Mutations in a minibinder against a DUF3010 domain-containing protein

The target was a DUF3010 domain-containing protein from Gammaproteobacteria.

Target sequence: MKICAVELRSNEAIVCLLSLKDGLFDLPQCRTQKFIMQDSLDNEQMRDFQFAFKKLLDDYKVERVVIRTRETRGKFAGSSVGFKLESAIQLIEGLEVDFMTNADIKQKLKRNPMGIDFRATGLRQFQEAAFTTGYAYLGKY

Starting binder: MSESMKNLLKALEENLRDVWENVKAGKNAGEQEPFQVMGKGSSEEKEELNRILAFGARIKSEEEYERSLRELREFFESQ

Structure prediction before any mutation:
Amino acid sequence: MKICAVELRSNEAIVCLLSLKDGLFDLPQCRTQKFIMQDSLDNEQMRDFQFAFKKLLDDYKVERVVIRTRETRGKFAGSSVGFKLESAIQLIEGLEVDFMTNADIKQKLKRNPMGIDFRATGLRQFQEAAFTTGYAYLGKY
Amino acid sequence: MSESMKNLLKALEENLRDVWENVKAGKNAGEQEPFQVMGKGSSEEKEELNRILAFGARIKSEEEYERSLRELREFFESQ
């Protein structure tokens, strides 16, 4: 299964491609590390984001998107722009989207500890949350 | 130059730098767009910007990186 893991943060959608097939974990190359929204009140920019995101998935034959959830209220609530980007992804026709809460991720990593240092992945540091989300999602248990 | 234009320029400069870092590391897999920035525009007055970005996506040398960076900055200074 090849997935695109997503962390929505500030005005950005940070992405990481991961695959797991027959117990073999892989980090497919990806030309894009994140999408940056300049003005989410601009309808054309929101449509461009949705189109560009779908094109990335199609070009890499991604089967599913996995999004790390964020709180809607309180001190640690996610940004409003981030929720707009999340919604744009969810509304892509025919796309399978699953969610991972922080609790889900913590539980999965307890059962499937990461055996590698994140720095060995070659990913950018800002991609770590997206990577961890996808890794937890693909875990057997 | 407006604040939104300054932010756009900064994001596009960061994108170009990441392309060059990948080339130096031998990770060049064709056209690259590490940061996809919304709000670049699609109007005819942005045609020049689109040409600059297309060149930047395919840079192969430090000279091409420096040329692409200069052209990018000059475009925004003329706005």
């Amino acid at each position: 299964m090849k997935i695109c893991a997503v962390e929505l943060r500030s005005n950005e959608a940070i992405v990481c491609l991961l695959s797991l097939k027959d117990g073999l974990f892989d980090l497919p190359q990806c030309r894009t590390q994140k999408f940056i929204m300049q003005d989410s009140l601009d309808n054309e920019q929101m449509r461009d984001f949705q189109f560009a995101f779908k094109k990335l998935l199609d070009d890499y034959k991604v089967e599913r998107v996995v999004i790390r959830t964020r709180e809607t209220r309180g001190k640690f609530a996610g940004s409003s722009v981030g929720f707009k980007l999340e919604s744009a992804i969810q509304l892509i026709e025919g796309l399978e989207v699953d969610f991972m809460t922080n609790a889900d991720i913590k539980q999965k990593l307890k059962r499937n500890p990461m055996g590698i240092d994140f720095r060995a992945t070659g990913l950018r540091q800002f991609q770590e949350a997206a990577f961890t989300t996808g890794y937890a999602y693909l875990g057997k248990y | 130059m407006s604040e939104s234009m300054k932010n756009l320029l900064k994001a596009l400069e960061e994108n170009l730098r990441d392309v060059w870092e990948n080339v130096k590391a031998g990770k060049n897999a064709g056209e690259q767009e590490p940061f996809q920035v919304m709000g670049k525009g699609s109007s005819e007055e942005k045609e020049e910007l689109n040409r600059i970005l297309a060149f930047g996506a395919r840079i192969k040398s430090e000279e091409e990186y420096e040329r692409s960076l200069r052209e990018l900055r000059e475009f925004f200074e003329s706005q």

All structures and changes in binding described here were predicted by a computational model, and none was measured.

Candidate 1. The predicted affinity of the N15Y variant, set against the starting design, came out far behind. Asn15, on the binder's first helix, had no lasting contact with the target, and with tyrosine there the complex could not be modelled reliably. The contacts did not explain the loss, and the starting design remained the running best.

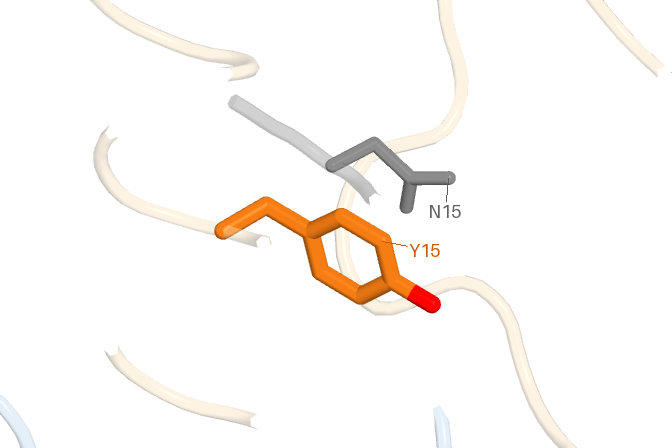
N15Y, with no target residue near enough to draw; close-ups show the old side chain in gray, the new one in orange and target residues in blue. Each close-up shows one of several predicted models, with close polar atoms joined by dashes; only those that persist from model to model count as bonds in the text.

Candidate 2. With L8V, the predicted result was a large loss of binding. Leu8 of the binder's first helix only grazed target Gln38, yet the valine variant found no dependable placement. Valine is shorter and less suited to helices, so the cost may have fallen on the binder's own fold.

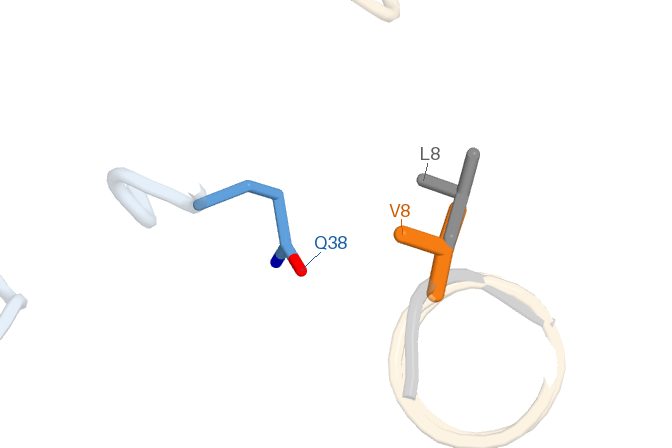
L8V laid onto the earlier design's pose, with target Gln38.

Candidate 3. For M38L, the computed verdict was much worse. Met38, on the binder's strand, formed a backbone hydrogen bond with target Ile36 and rested against target Ile36, Met37, Asp48 and Phe49. Leucine left the binding mode uncertain. Hydrophobicity alone seemed insufficient, perhaps because a branched side chain could not follow the path of the slender, flexible methionine.

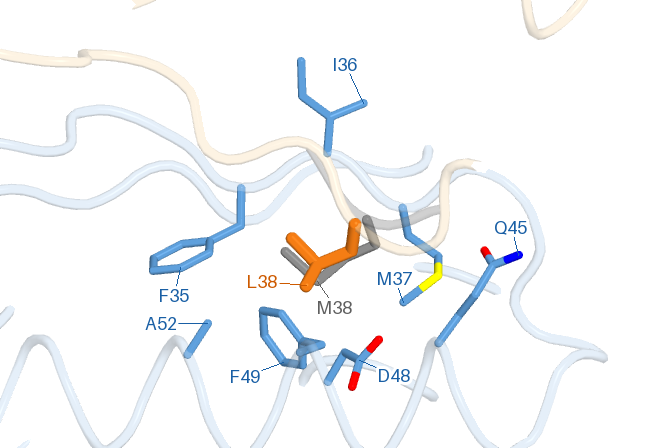
M38L among target Phe35, Ile36, Met37, Gln45, Asp48, Phe49 and Ala52.

Candidate 4. Modelling of M38S against the target placed it far below the running best. No credible complex emerged. Serine could in principle make the same backbone bond, but its small polar side chain probably left bare the surface that methionine had covered around target Met37 and Phe49.

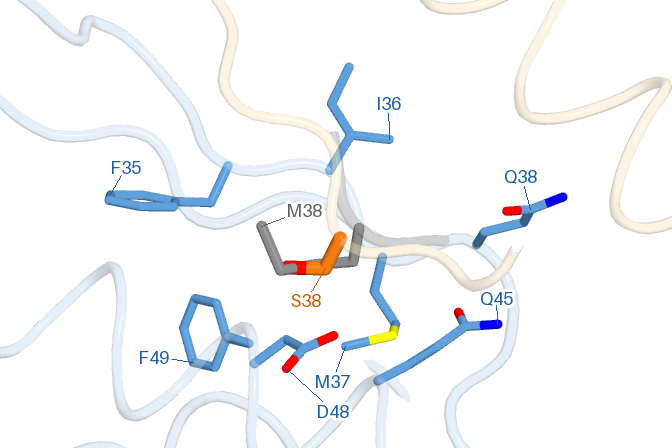
M38S with target Phe35, Ile36, Met37, Gln38, Gln45, Asp48 and Phe49.

Candidate 5. Of the running best and the S42E variant, the better predicted binder was the running best, by a wide margin. Ser42 lay in a binder loop without a consistent partner, and the variant had no settled position on the target. Repulsion from nearby target Glu44 was conceivable, but no contact established a cause.

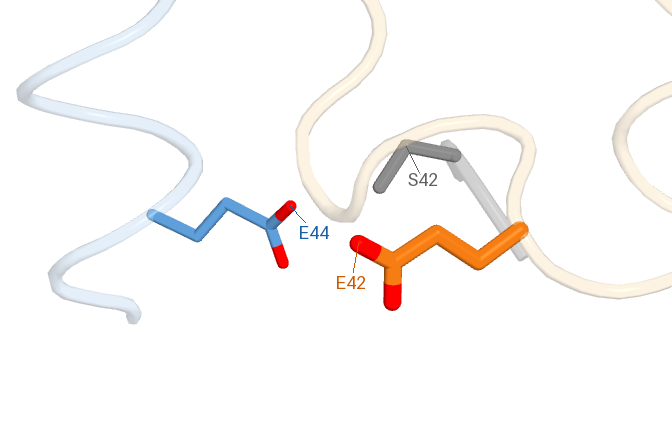
S42E laid onto the earlier design's pose, with target Glu44.

Candidate 6. The predicted affinity of the F35P variant came out far ahead, and it became the running best. In the loop leading into the binder's strand, Phe35 had lain against target Lys34, Ile36 and Phe126; proline kept the first two contacts. The binder shifted, so that its Ser4 hydrogen-bonded to target Gln38 and nestled against that residue and Asp39. Backbone bonds from binder Glu33 and Pro34 to target Thr32, Gln33 and Lys34 were lost. Proline restricts the backbone and may have set up the strand in a favorable shape, outweighing those losses.

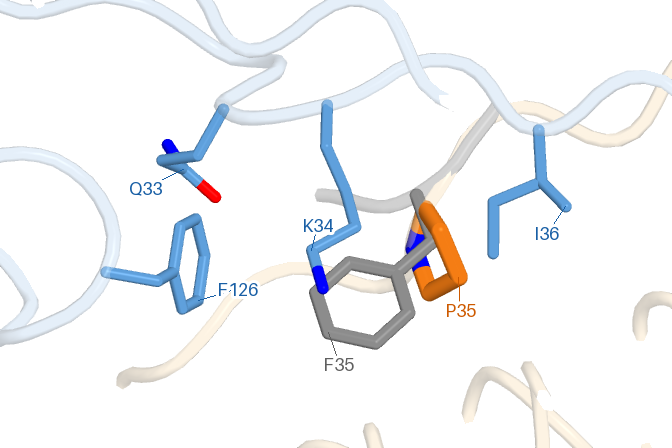
F35P beside target Gln33, Lys34, Ile36 and Phe126.

Candidate 7. Adding L8I to the binder, which now carried Pro35, brought a large predicted loss of binding. Binder Leu8 had been resting on target Gln38, whereas its isomer gave no trustworthy complex. Isoleucine, like valine, branches next to the backbone, which suggested that this helical position tolerated such branching poorly.

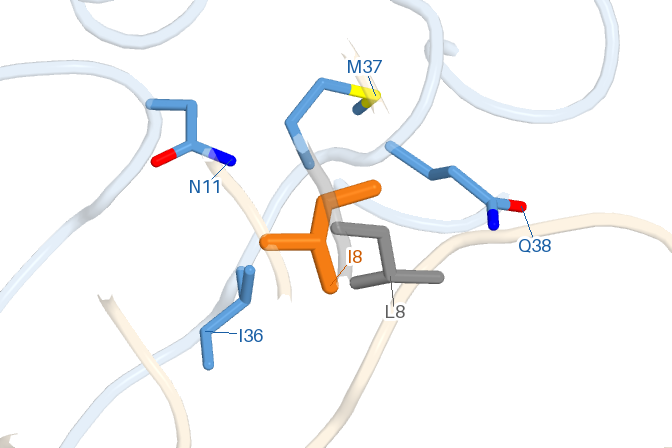
L8I near target Asn11, Ile36, Met37 and Gln38.

Candidate 8. For S4K, the prediction was much worse binding. Ser4, near the start of the binder's first helix, had fitted against target Gln38 and Asp39 and hydrogen-bonded to the former. Although lysine might have paired with the aspartate, the variant could not be placed reliably. The close approach probably called for a short side chain.

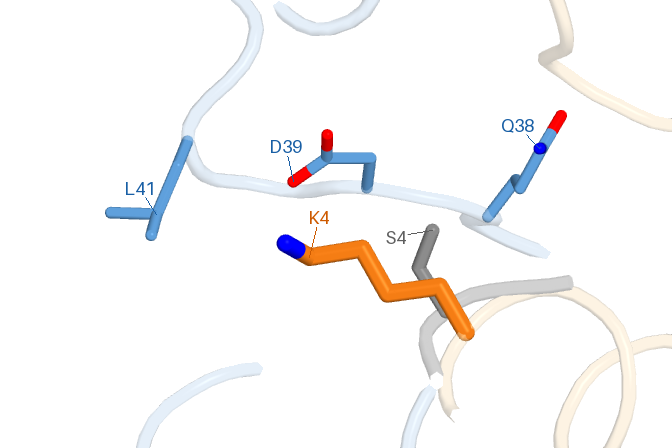
S4K with target Gln38, Asp39 and Leu41.

Candidate 9. Computation put A11T far below the running best. Ala11, on the binder's first helix, had set its methyl group against target Ile36, and threonine left the interface unresolved. Added bulk, a hydroxyl at a nonpolar contact and a weaker preference for helices could each have contributed.

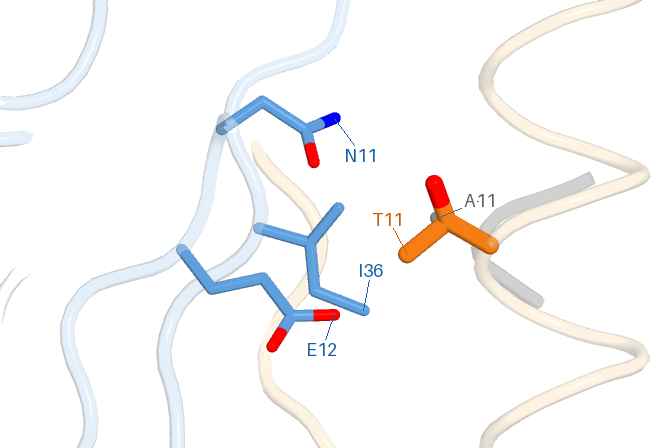
A11T near target Asn11, Glu12 and Ile36.

Candidate 10. Between the running best and the S4H variant, the model strongly preferred the running best. The contacts of binder Ser4 with target Gln38 and Asp39 gave way to an uncertain arrangement. Histidine can form hydrogen bonds, as lysine can, so the two results together pointed to size as the likely obstacle.

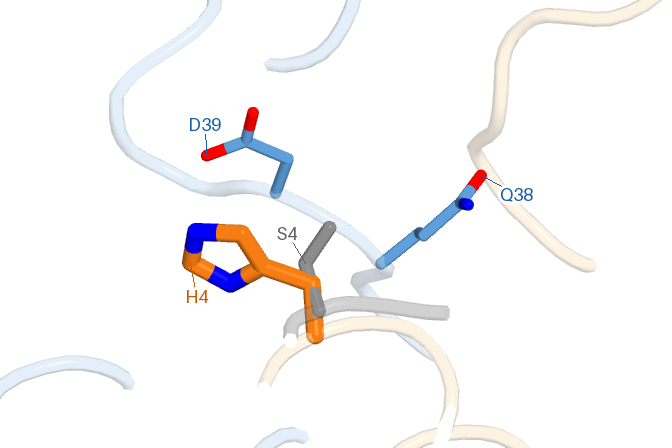
S4H beside target Gln38 and Asp39.

Candidate 11. In computed affinity, the Q36W variant fell far behind the running best. Gln36, on the binder's strand, paired through its backbone with target Lys34 and Ile36 and leaned on target Phe35. Tryptophan preserved all of this and also reached target Asp48, Phe49 and Ala52. The contacts therefore did not account for the loss, although the large ring may have been accommodated only with strain.

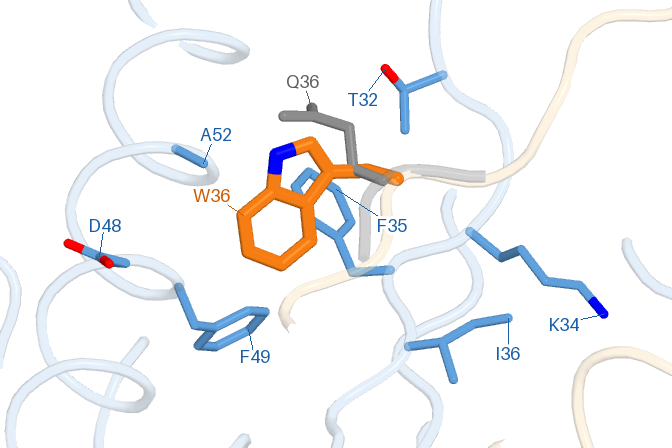
Q36W among target Thr32, Lys34, Phe35, Ile36, Asp48, Phe49 and Ala52.

Candidate 12. When the binder took on M38A, the expected result was a large loss of binding. Binder Met38 now made backbone bonds to both Ile36 and Gln38 of the target, while its side chain covered target Met37, Asp48 and Phe49. Alanine yielded no convincing complex, suggesting that the strand needed this side chain as an anchor.

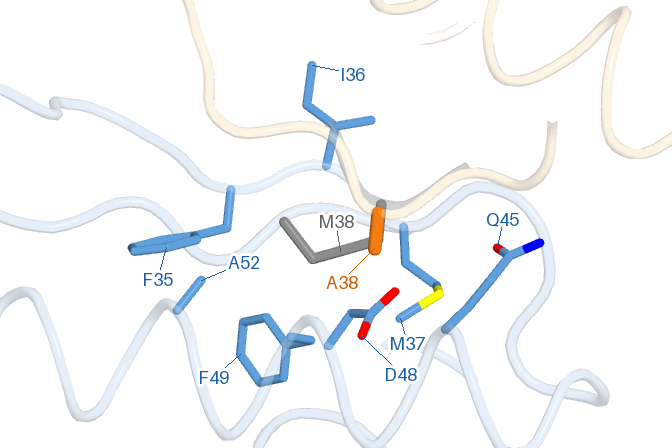
M38A with target Phe35, Ile36, Met37, Gln45, Asp48, Phe49 and Ala52.

Candidate 13. For N15Y, this time alongside Pro35, the computed verdict was better, and the mutation was carried forward. Binder Asn15 had only brushed target Lys34, Arg124 and Phe126, and tyrosine stayed in light contact with the last two. Binder Gln32 traded its packing against target Arg124 for target Gln33, and binder Glu33 gained a backbone bond to target Arg31. Binder Glu14, meanwhile, drew near the similarly charged target Glu12. The benefit may have come partly from the adjusted loop. The same mutation had fared very badly in candidate 1, so its value evidently depended on F35P.

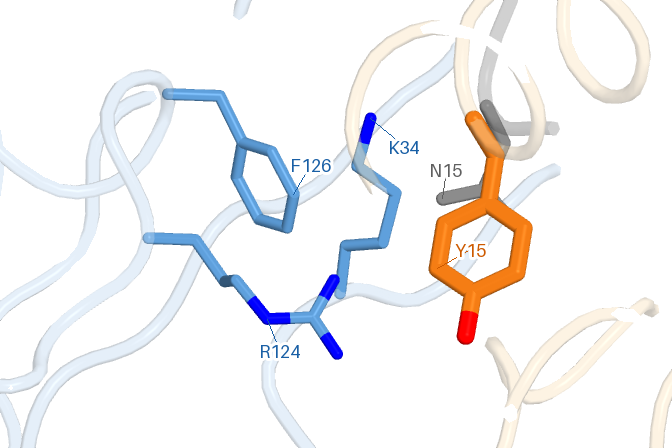
N15Y with target Lys34, Arg124 and Phe126.

Candidate 14. Modelling placed D18N far below the new running best. Asp18, on the binder's first helix, had formed a salt bridge with target Arg124 and touched target Phe126. With asparagine, no bound arrangement was well supported. Because the amide is about the same size but neutral, loss of the negative charge was the likeliest cause.

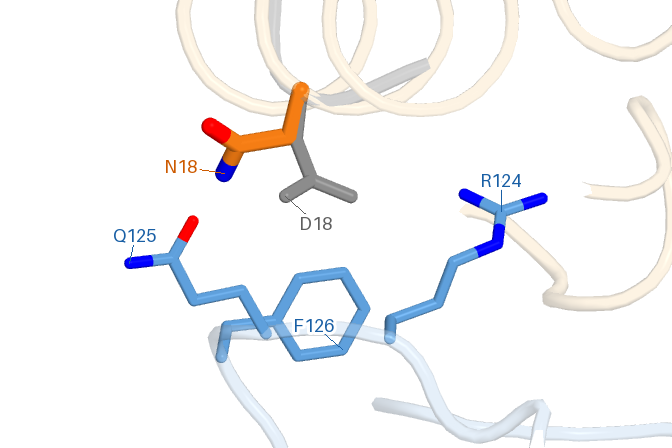
D18N laid onto the earlier design's pose, with target Arg124, Gln125 and Phe126.

Candidate 15. Of the running best and the M38Y variant, the running best was predicted to bind far better. The fit of binder Met38 against target Met37, Asp48 and Phe49 had no reliable counterpart with a rigid aromatic ring. Small, branched and aromatic replacements had all done poorly, consistent with a site that suited both the reach and the flexibility of methionine.

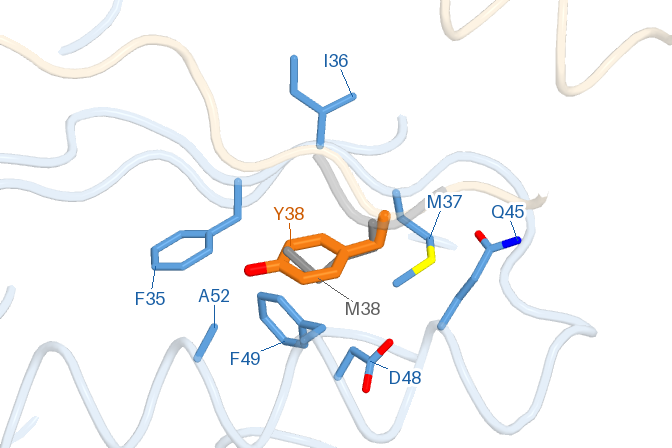
M38Y among target Phe35, Ile36, Met37, Gln45, Asp48, Phe49 and Ala52.

Candidate 16. The modelled affinity of the Q36F variant trailed far behind that of the running best. Binder Gln36 here hydrogen-bonded to target Thr32 and lay against target Thr32 and Phe35, in addition to its backbone pairing. Phenylalanine, which has no polar group on its side chain, left the binder's placement in doubt. Taken with the tryptophan result, this suggested that a slim polar residue suited the position better than a ring.

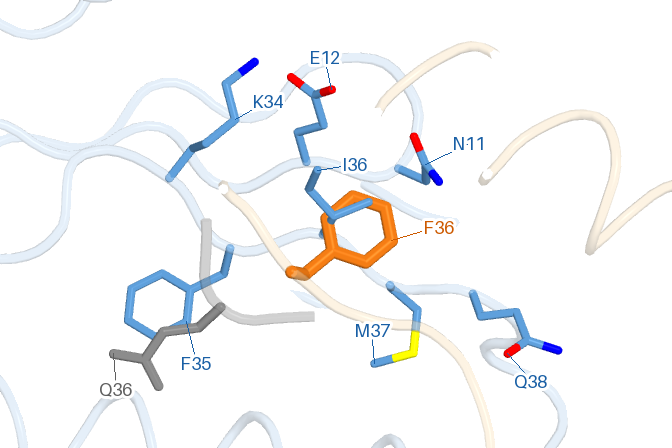
Q36F laid onto the earlier design's pose, with target Asn11, Glu12, Lys34, Phe35, Ile36, Met37 and Gln38.

Candidate 17. Introducing A11Y led to a steep predicted drop in binding. Where binder Ala11 had sat against target Ile36, tyrosine produced no dependable complex. Threonine and tyrosine differ greatly in shape but are both larger than alanine, so the helix probably passed too close to the target to admit either.

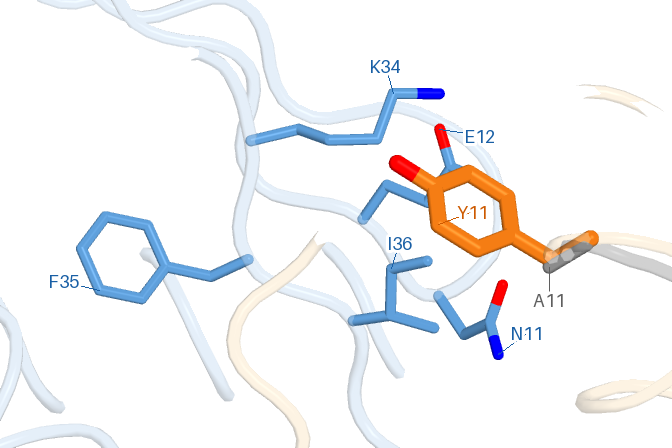
A11Y laid onto the earlier design's pose, with target Asn11, Glu12, Lys34, Phe35 and Ile36.

Candidate 18. For N22D, the prediction was better binding, and the variant became the running best. Asn22, late in the binder's first helix, had scarcely reached target Arg124. Aspartate formed a salt bridge with it and a hydrogen bond to the backbone of target Gln125. Binder Val19 also met target Arg124, binder Lys27 bonded to the backbone of target Leu123, and binder Glu33 made a salt bridge with target Arg31. Binder Met5 and Leu8 lost contact with target Gln38 and Ile36, respectively. Adding a complementary charge with little change in shape appeared to secure this end of the helix.

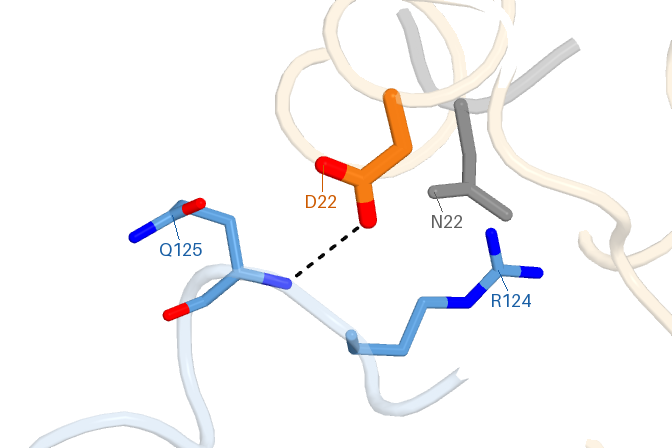
N22D beside target Arg124 and Gln125.

Candidate 19. The model ranked D22G below the running best. Glycine had no persistent target contact in place of the aspartate's bonds to target Arg124 and Gln125. Binder Met5 and Leu8 recovered their contacts, but binder Glu33 lost its salt bridge with target Arg31, and binder Ala57 its backbone bond to target Arg124. This partial reversal supported a role for the carboxylate, though glycine may also have loosened the helix.

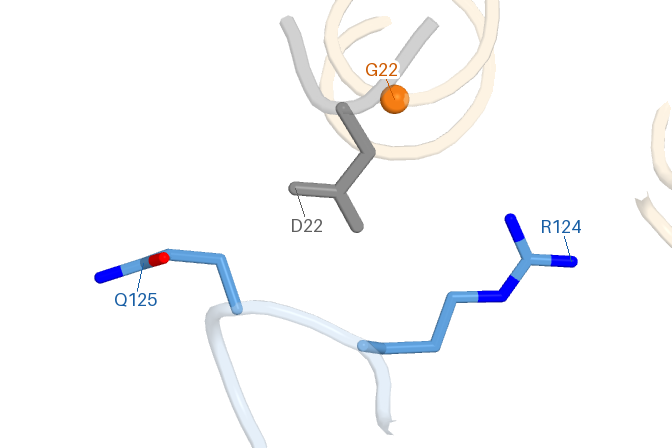
D22G beside target Arg124 and Gln125.

The best design overall was candidate 18, which carried F35P+N15Y+N22D. It was predicted to bind far better than the starting design, and its interface was modelled with confidence.

Final binder: MSESMKNLLKALEEYLRDVWEDVKAGKNAGEQEPPQVMGKGSSEEKEELNRILAFGARIKSEEEYERSLRELREFFESQ

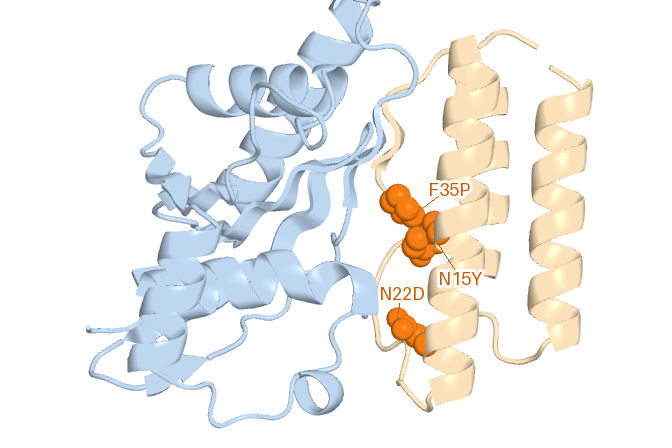
The whole final complex, with the target in pale blue, the binder in pale orange and the side chains that differ from the start as orange spheres.

Against this target, the predictions favored a binder strand paired through its backbone with target Lys34, Ile36 and Gln38. On the binder, they preferred proline at position 35 leading into that strand, a slim polar glutamine at 36, and a long, flexible methionine at 38 to cover target Met37, Asp48 and Phe49. Along the binder's first helix, they favored a small hydrogen-bonding serine at 4 and leucine at 8, both against target Gln38, and alanine at 11 against target Ile36. Binder Tyr15, which lay against target Phe126 in the final complex, helped only with Pro35 present. Aspartate was preferred at binder positions 18 and 22, near target Arg124, with Asp22 holding the salt bridge in the final model and Asp18 resting on target Phe126.

The binder changes that the predictions disfavored were added bulk at 4 or 11, branching next to the backbone at 8, an aromatic ring at 36, every tested replacement of Met38, removal of the charge at 18 or 22, and glutamate at 42. Most of these variants gave no reliable complex, so the preferences were clearer than their structural causes.